Mutating a minibinder against cytochrome c-553

The target was cytochrome c-553 from Helicobacter pylori: TDVKALAKSCAACHGVKFEKKALGKSKIVNMMSEAEIEKDLMDFKSGANKNPIMSAQAKKLSDEDIKALAKYIPTLK

The starting binder was a 94-residue miniprotein: SEAERERLAREIIPKAVTVALAGELIMKEIGDLDSPEGRRLVRYVQESFANAFLVNGLNVSPRQREMLGDAFRAYLKGDRRRFERILIEVLRNQ

In silico complex, binder last:
Amino acid sequence: TDVKALAKSCAACHGVKFEKKALGKSKIVNMMSEAEIEKDLMDFKSGANKNPIMSAQAKKLSDEDIKALAKYIPTLK
Amino acid sequence: SEAERERLAREIIPKAVTVALAGELIMKEIGDLDSPEGRRLVRYVQESFANAFLVNGLNVSPRQREMLGDAFRAYLKGDRRRFERILIEVLRNQ
């Protein structure tokens, strides 16, 4: 899994270091813990948390991809 | 080179489509692009388009940022061809 390539898909909205609210609406993801990021992405993917944009993005990711992103993103501060 | 520009377009355009789609959904909730909320949305979308270039090592000028706002407006009108042409023009002026 190339987590840097996966992160580029997200960075347009979340910022290159995940430091921005996506279109002014989201949490600032690089301030979240690994566990919080993983849970949020899993919830979007499963439909437990509904957001048309983030659910579509999360559904493109495997569980392995989600875990890799969750570990990687907090390191970008 | 043209090959590098084409590769960069394949990286940037899909990300910009995702941003534009997200912006369109929010715009439907706002209902008026000329409202204060609509103008803020356009700024966030411009910034997010610029970030799609930035993650590929490309910075956009203030004029190009204005062009990216026009790209979003084209997308909202359903003019996908104009949306893509503007993105390619910004890319070519790198």

The site combined small and hydrophobic target residues, including A12, C13, V16, L23 and I53, with the lysines K8, K20 and K25. The binder met it with its first two helices. All structures, and all verdicts on whether binding rose, fell or held, were computed rather than measured. Each round was compared with the baseline, the best design up to that point, and only improvements were carried forward.

Carrying N51I and A52W, the binder of round 1 was probably far weaker than the baseline. In helix 2, N51 had hydrogen-bonded to the backbone of target A12, which binder A52 just grazed. The mutant had no reliable placement, perhaps because isoleucine cannot make that bond and tryptophan needed too much room.

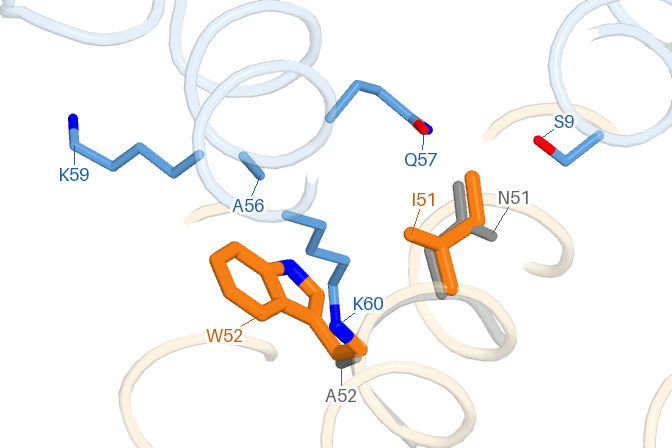
N51I and A52W near target S9, Q57 and K60, with the old binder overlaid on the new pose, old side chains gray, new ones orange and target residues blue. Only one of the repeated predictions is pictured each time, with dashes for its possible hydrogen bonds; the discussion ignores those that don't recur across predictions.

In round 2, R40E, V42I and F49L appeared to leave predicted binding about equally potent. None of these helix 2 positions steadily touched the target, before or after. Binder V19 lost its packing on target C13, and binder N51 its backbone hydrogen bond, at no evident cost.

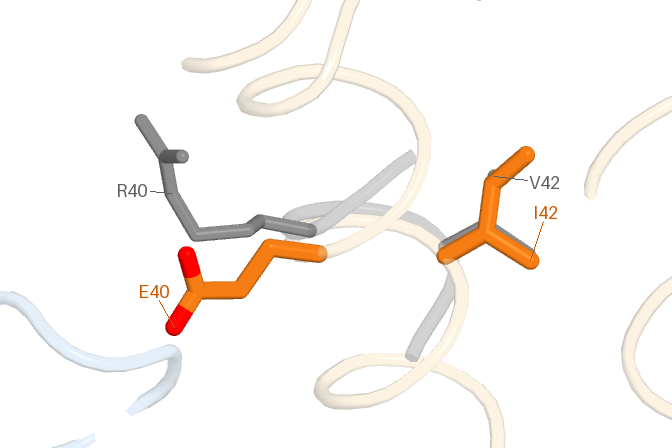
R40E and V42I, with no target residue close enough to draw.

The S48V, N51Y and A52L variant of round 3 lost much of its predicted affinity. Binder S48 and N51 had both hydrogen-bonded to the backbone of target A12. No dependable pose emerged, suggesting that bulkier side chains fitted poorly so close to the target's main chain.

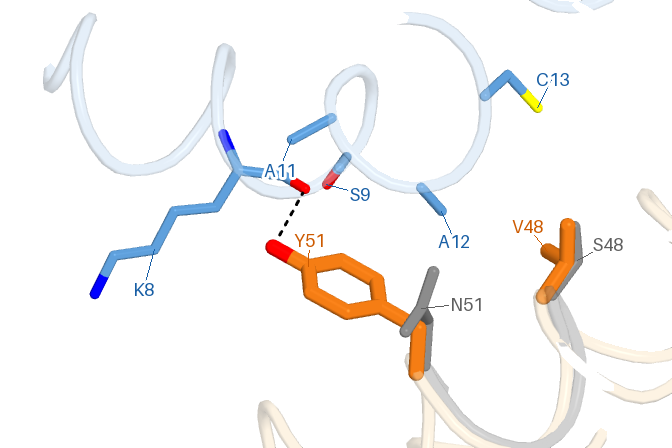
N51Y and S48V near target A11, A12 and C13.

With Y44E, E47D and V55A, round 4 probably gave a stronger binder, which became the baseline. Binder Y44 had lain against target L23 and G24; E44 still touched that leucine and formed a salt bridge with target K20. Binder E47 had previously paired with this lysine, but the shorter D47 hardly reached it. Binder A55, like the valine, only brushed the target, and N51 lost its hydrogen bond. Position 44 may have placed an acid better, though no mutation was tested alone.

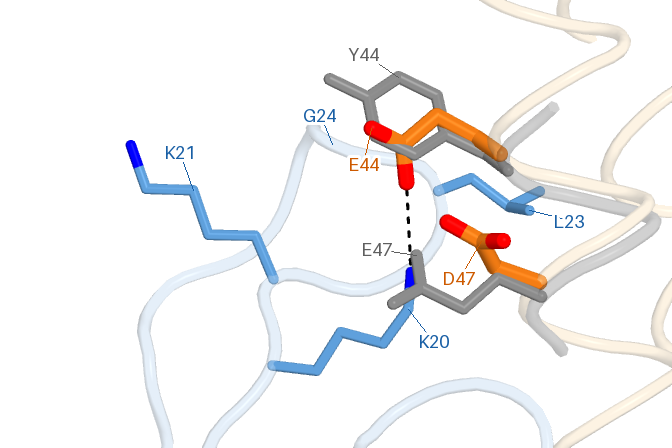
Y44E and E47D beside target K20, L23 and G24.

In round 5, E2R, K28R and K77R left the binder about as potent in the model. These positions had no lasting target contact in either form. The salt bridge to target K20 shifted from binder E44 to D47, suggesting that either acid could serve.

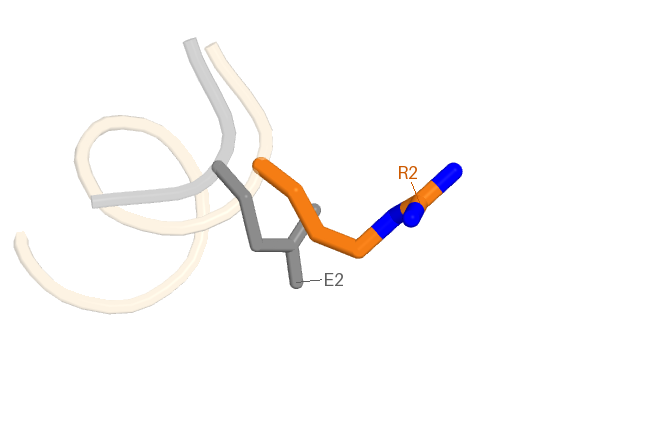
E2R, with no target residue nearby.

Round 6's A22F, I26E and N51Y variant suffered a large drop in computed affinity. Binder A22 had rested on target I53, binder I26 on target L23 and K25, and binder N51 on target A12. The mutant could not be placed reliably. Crowding by the rings and a charge in a greasy contact were both plausible causes.

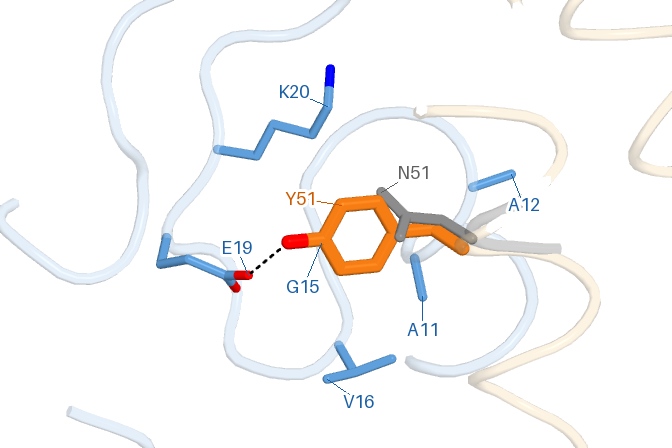
N51Y among target A12, V16 and K20.

Carrying E44N and A55V, the round 7 binder was probably little different from the baseline. Binder N44 gave up the salt bridge but stayed against target L23 and hydrogen-bonded to its backbone, so one polar interaction may have replaced another. Binder V55 still only skimmed the surface, and L54 lost its packing against target V16.

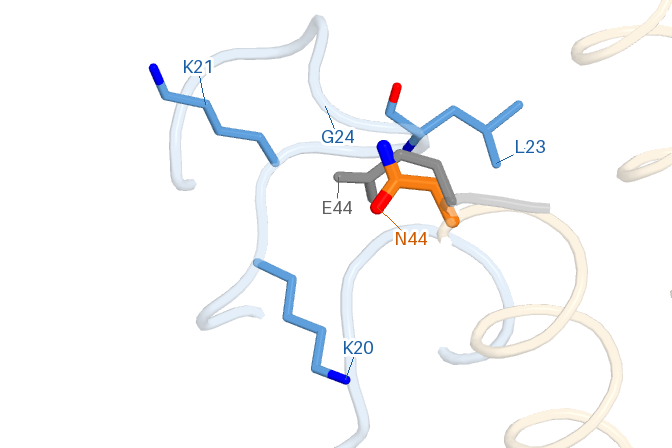
E44N beside target K20, L23 and G24.

In round 8, G23A, N56Y and K77R were predicted to make binding more potent, and all were kept. Binder N56 had hydrogen-bonded to target K8, whereas Y56 packed against it, as binder K15 now did too. An aromatic ring can suit the long hydrocarbon stem of lysine. Binder A23 touched target L23 as lightly as glycine had, but may have steadied helix 1. Binder R77 made no steady contact, and L21 eased off target I53. The credit could not be divided.

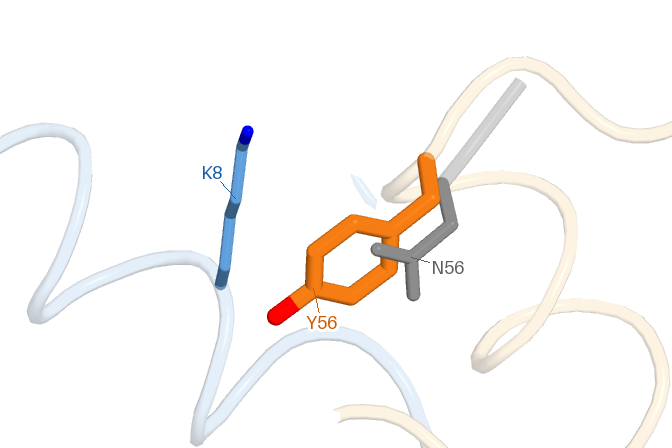
N56Y next to target K8.

The V17T, D34N and L54R variant of round 9 lost modelled affinity. Binder positions 17 and 34 stayed out of the interface, while R54 lay on target V16 as leucine had. A charged group may have suited that valine less well. Contacts gained elsewhere, including a salt bridge from binder D47 to target K20, did not prevent the loss.

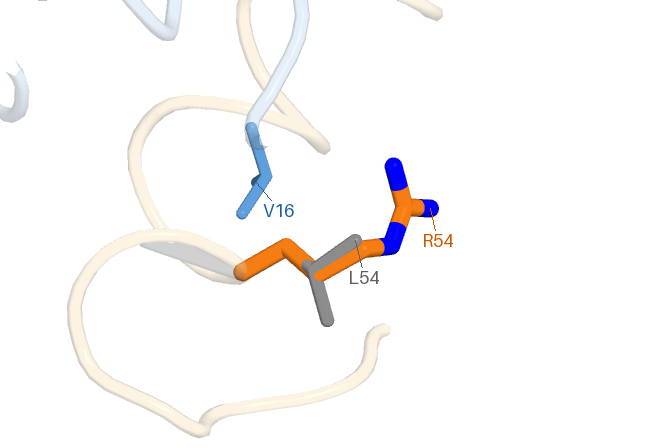
L54R next to target V16.

With K15A and M67R, round 10 probably produced a stronger binder, and it became the baseline. Binder K15 had packed against target K8 and S9, while A15 merely grazed target A12. Binder A55 now settled onto target K8. Removing a positive charge near that lysine may have eased repulsion, although M67R in helix 3, without steady contact, could have acted indirectly.

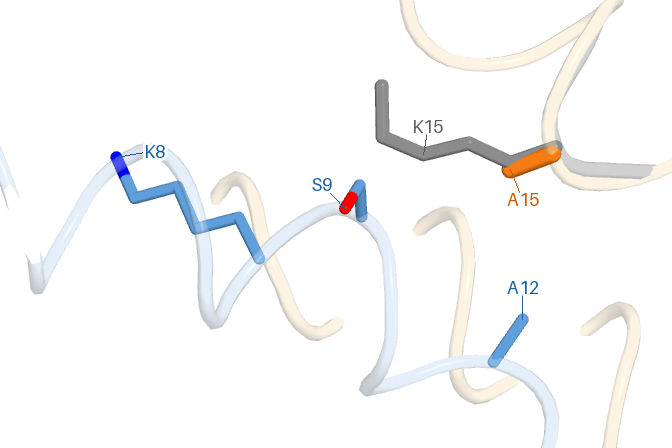
K15A near target K8, S9 and A12.

In round 11, S48W, A55W and Y56D made predicted binding far less potent. Binder S48 had bonded to the backbone of target A12, while binder A55 and Y56 had leaned on target K8. No trustworthy pose remained. Aspartate might in principle pair with lysine, but the tryptophans probably lacked space.

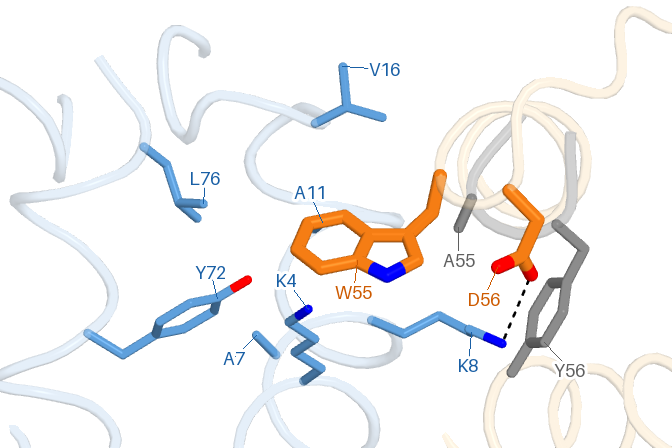
A55W and Y56D near target K8, A11 and V16.

The T18H, S48W and L54W variant of round 12 also lost much of its computed affinity. Binder T18 had touched target Q57, and binder L54 target V16. With both enlarged and the serine hydroxyl gone, the binder found no clear position, again suggesting crowding.

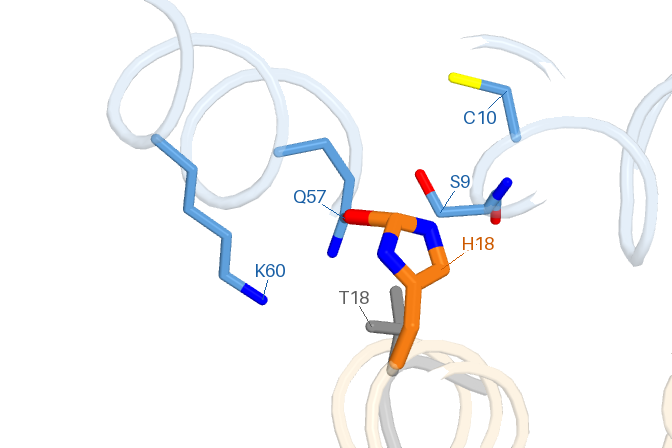
T18H near target S9, C10, Q57 and K60.

Carrying A22V, A23W and Y56D, the round 13 binder was probably much weaker. Its alanines had faced target I53 and L23, and its tyrosine target K8. The new pose was too uncertain to interpret, leaving added bulk on helix 1 and loss of the tyrosine ring as possible causes.

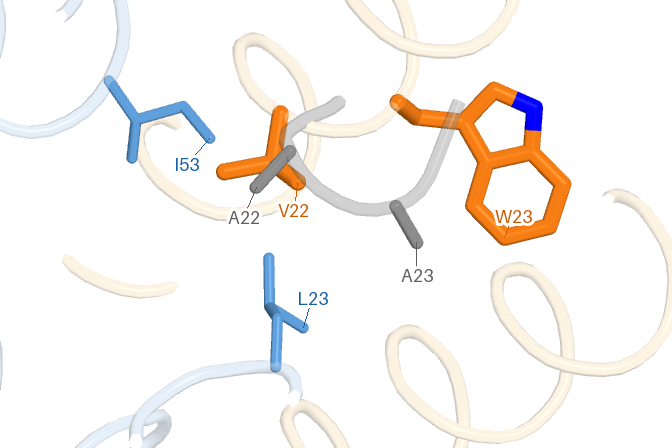
A22V and A23W beside target L23 and I53.

In round 14, A22S, I26W and L54W rendered the binder far less potent in the model. Each new side chain kept its predecessor's partners, but binder V19 lost its packing on target C13, and binder L25 on target P52 and I53. The tryptophans may have propped the surfaces apart, or serine may have suited the hydrophobic patch poorly.

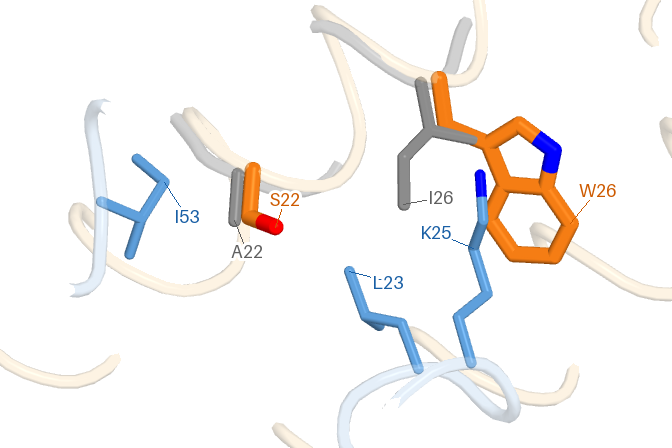
I26W and A22S beside target L23, K25 and I53.

Round 15's A22F, A23Y and A55E variant fell sharply in predicted affinity. The replaced alanines had sat by target I53, L23 and K8, respectively, and no convincing pose survived. Aromatic rings may have been too large for this closely fitted face of helix 1.

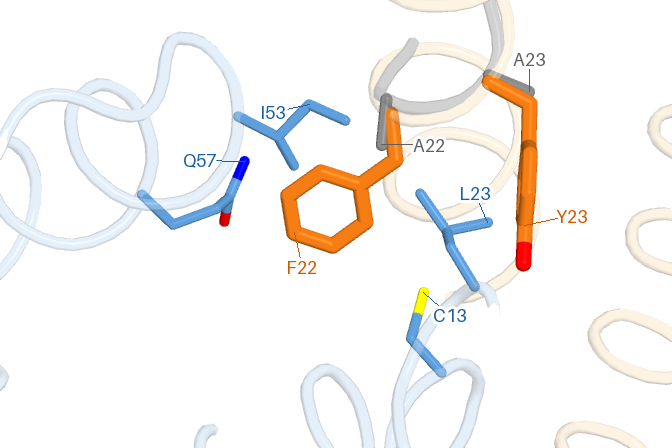
A22F and A23Y near target C13, L23 and I53.

With D34N and N59E, the round 16 binder probably bound much as the baseline did. Neither loop position engaged the target before or after. This suggested that the loss in round 9 came from V17T or L54R rather than D34N.

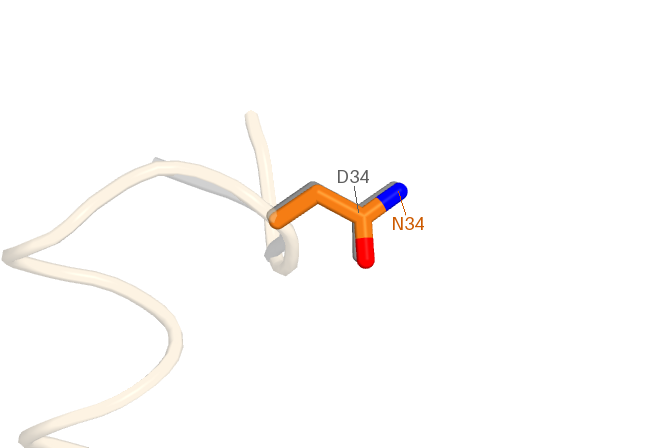
D34N, with no target residue within drawing range.

In round 17, L21Q and A55V were predicted to make binding less potent. Binder position 21 still brushed target I53, and binder position 55 still rested on target K8. The contacts did not explain the decline.

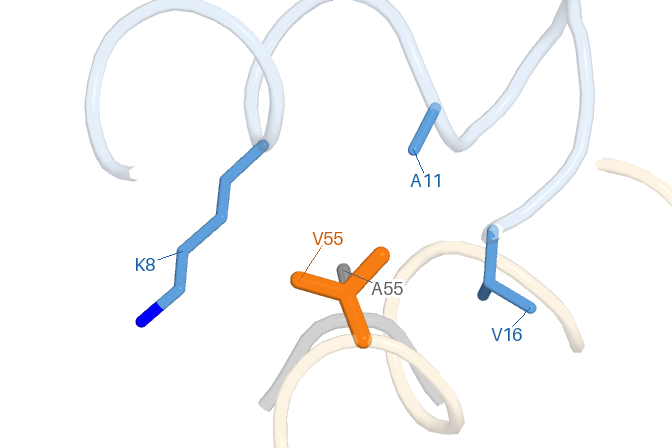
A55V near target K8, A11 and V16.

The A15W, E44F and S48M variant of round 18 lost a great deal of modelled affinity. It removed the acid paired with target K20 and the hydroxyl bonded to target A12, and added bulk near that alanine. Any of these could explain why no reliable pose was found.

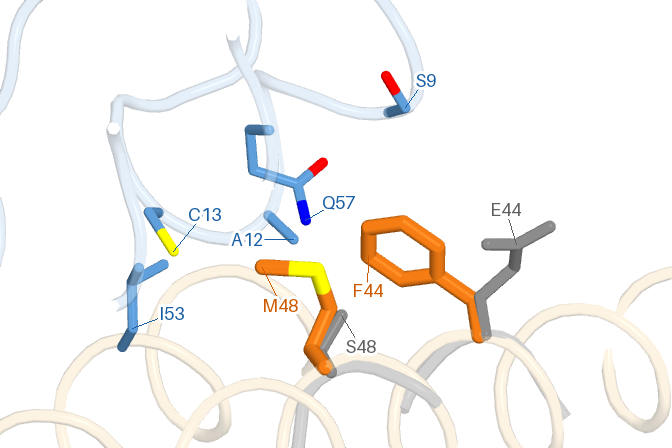
E44F and S48M near target A12, C13 and I53.

Carrying E44Y and A55V, the round 19 binder was probably far weaker than the baseline. Binder Y44 lay on target L23 and G24 with no salt bridge, while binder V55 stayed against target K8. Binder N51 regained its hydrogen bond, and V19 lost its packing on target A12. Since A55V had accompanied no change in round 7 and a smaller loss in round 17, tyrosine was the likelier main cause.

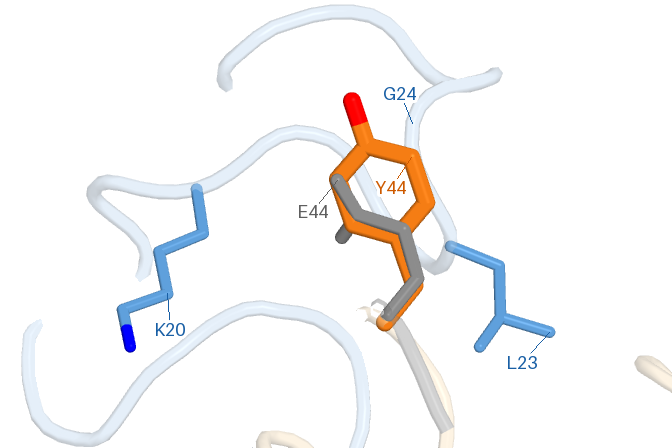
E44Y beside target K20, L23 and G24.

The best design was that of round 10, carrying K15A, G23A, Y44E, E47D, V55A, N56Y, M67R and K77R. It was predicted to bind far better than the start, with moderate confidence in its interface.

Its sequence was: SEAERERLAREIIPAAVTVALAAELIMKEIGDLDSPEGRRLVREVQDSFANAFLAYGLNVSPRQRERLGDAFRAYLRGDRRRFERILIEVLRNQ

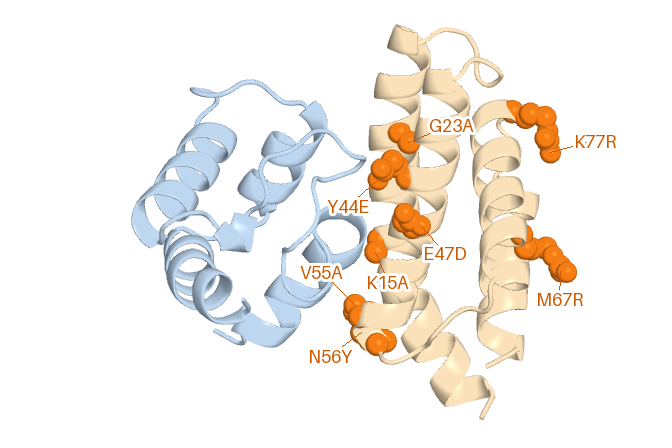
The final complex, with the target pale blue, the binder pale orange and side chains that differ from the start as orange spheres.

On binder helix 1, the predictions favored modest, mostly hydrophobic side chains: T18, V19, A22, L25 and I26 together covered target A12, C13, L23, K25, P52, I53 and Q57. On helix 2, they favored glutamate or asparagine over tyrosine at 44, the small polar S48 and N51 against target A12, and leucine at 54 against target V16. Around target K8, they favored alanine at binder positions 15 and 55 and tyrosine at 56. They disfavored every combination that enlarged binder A22, S48 or N51, or put arginine or tryptophan at 54. Because mutations came in groups, each preference remained an inference.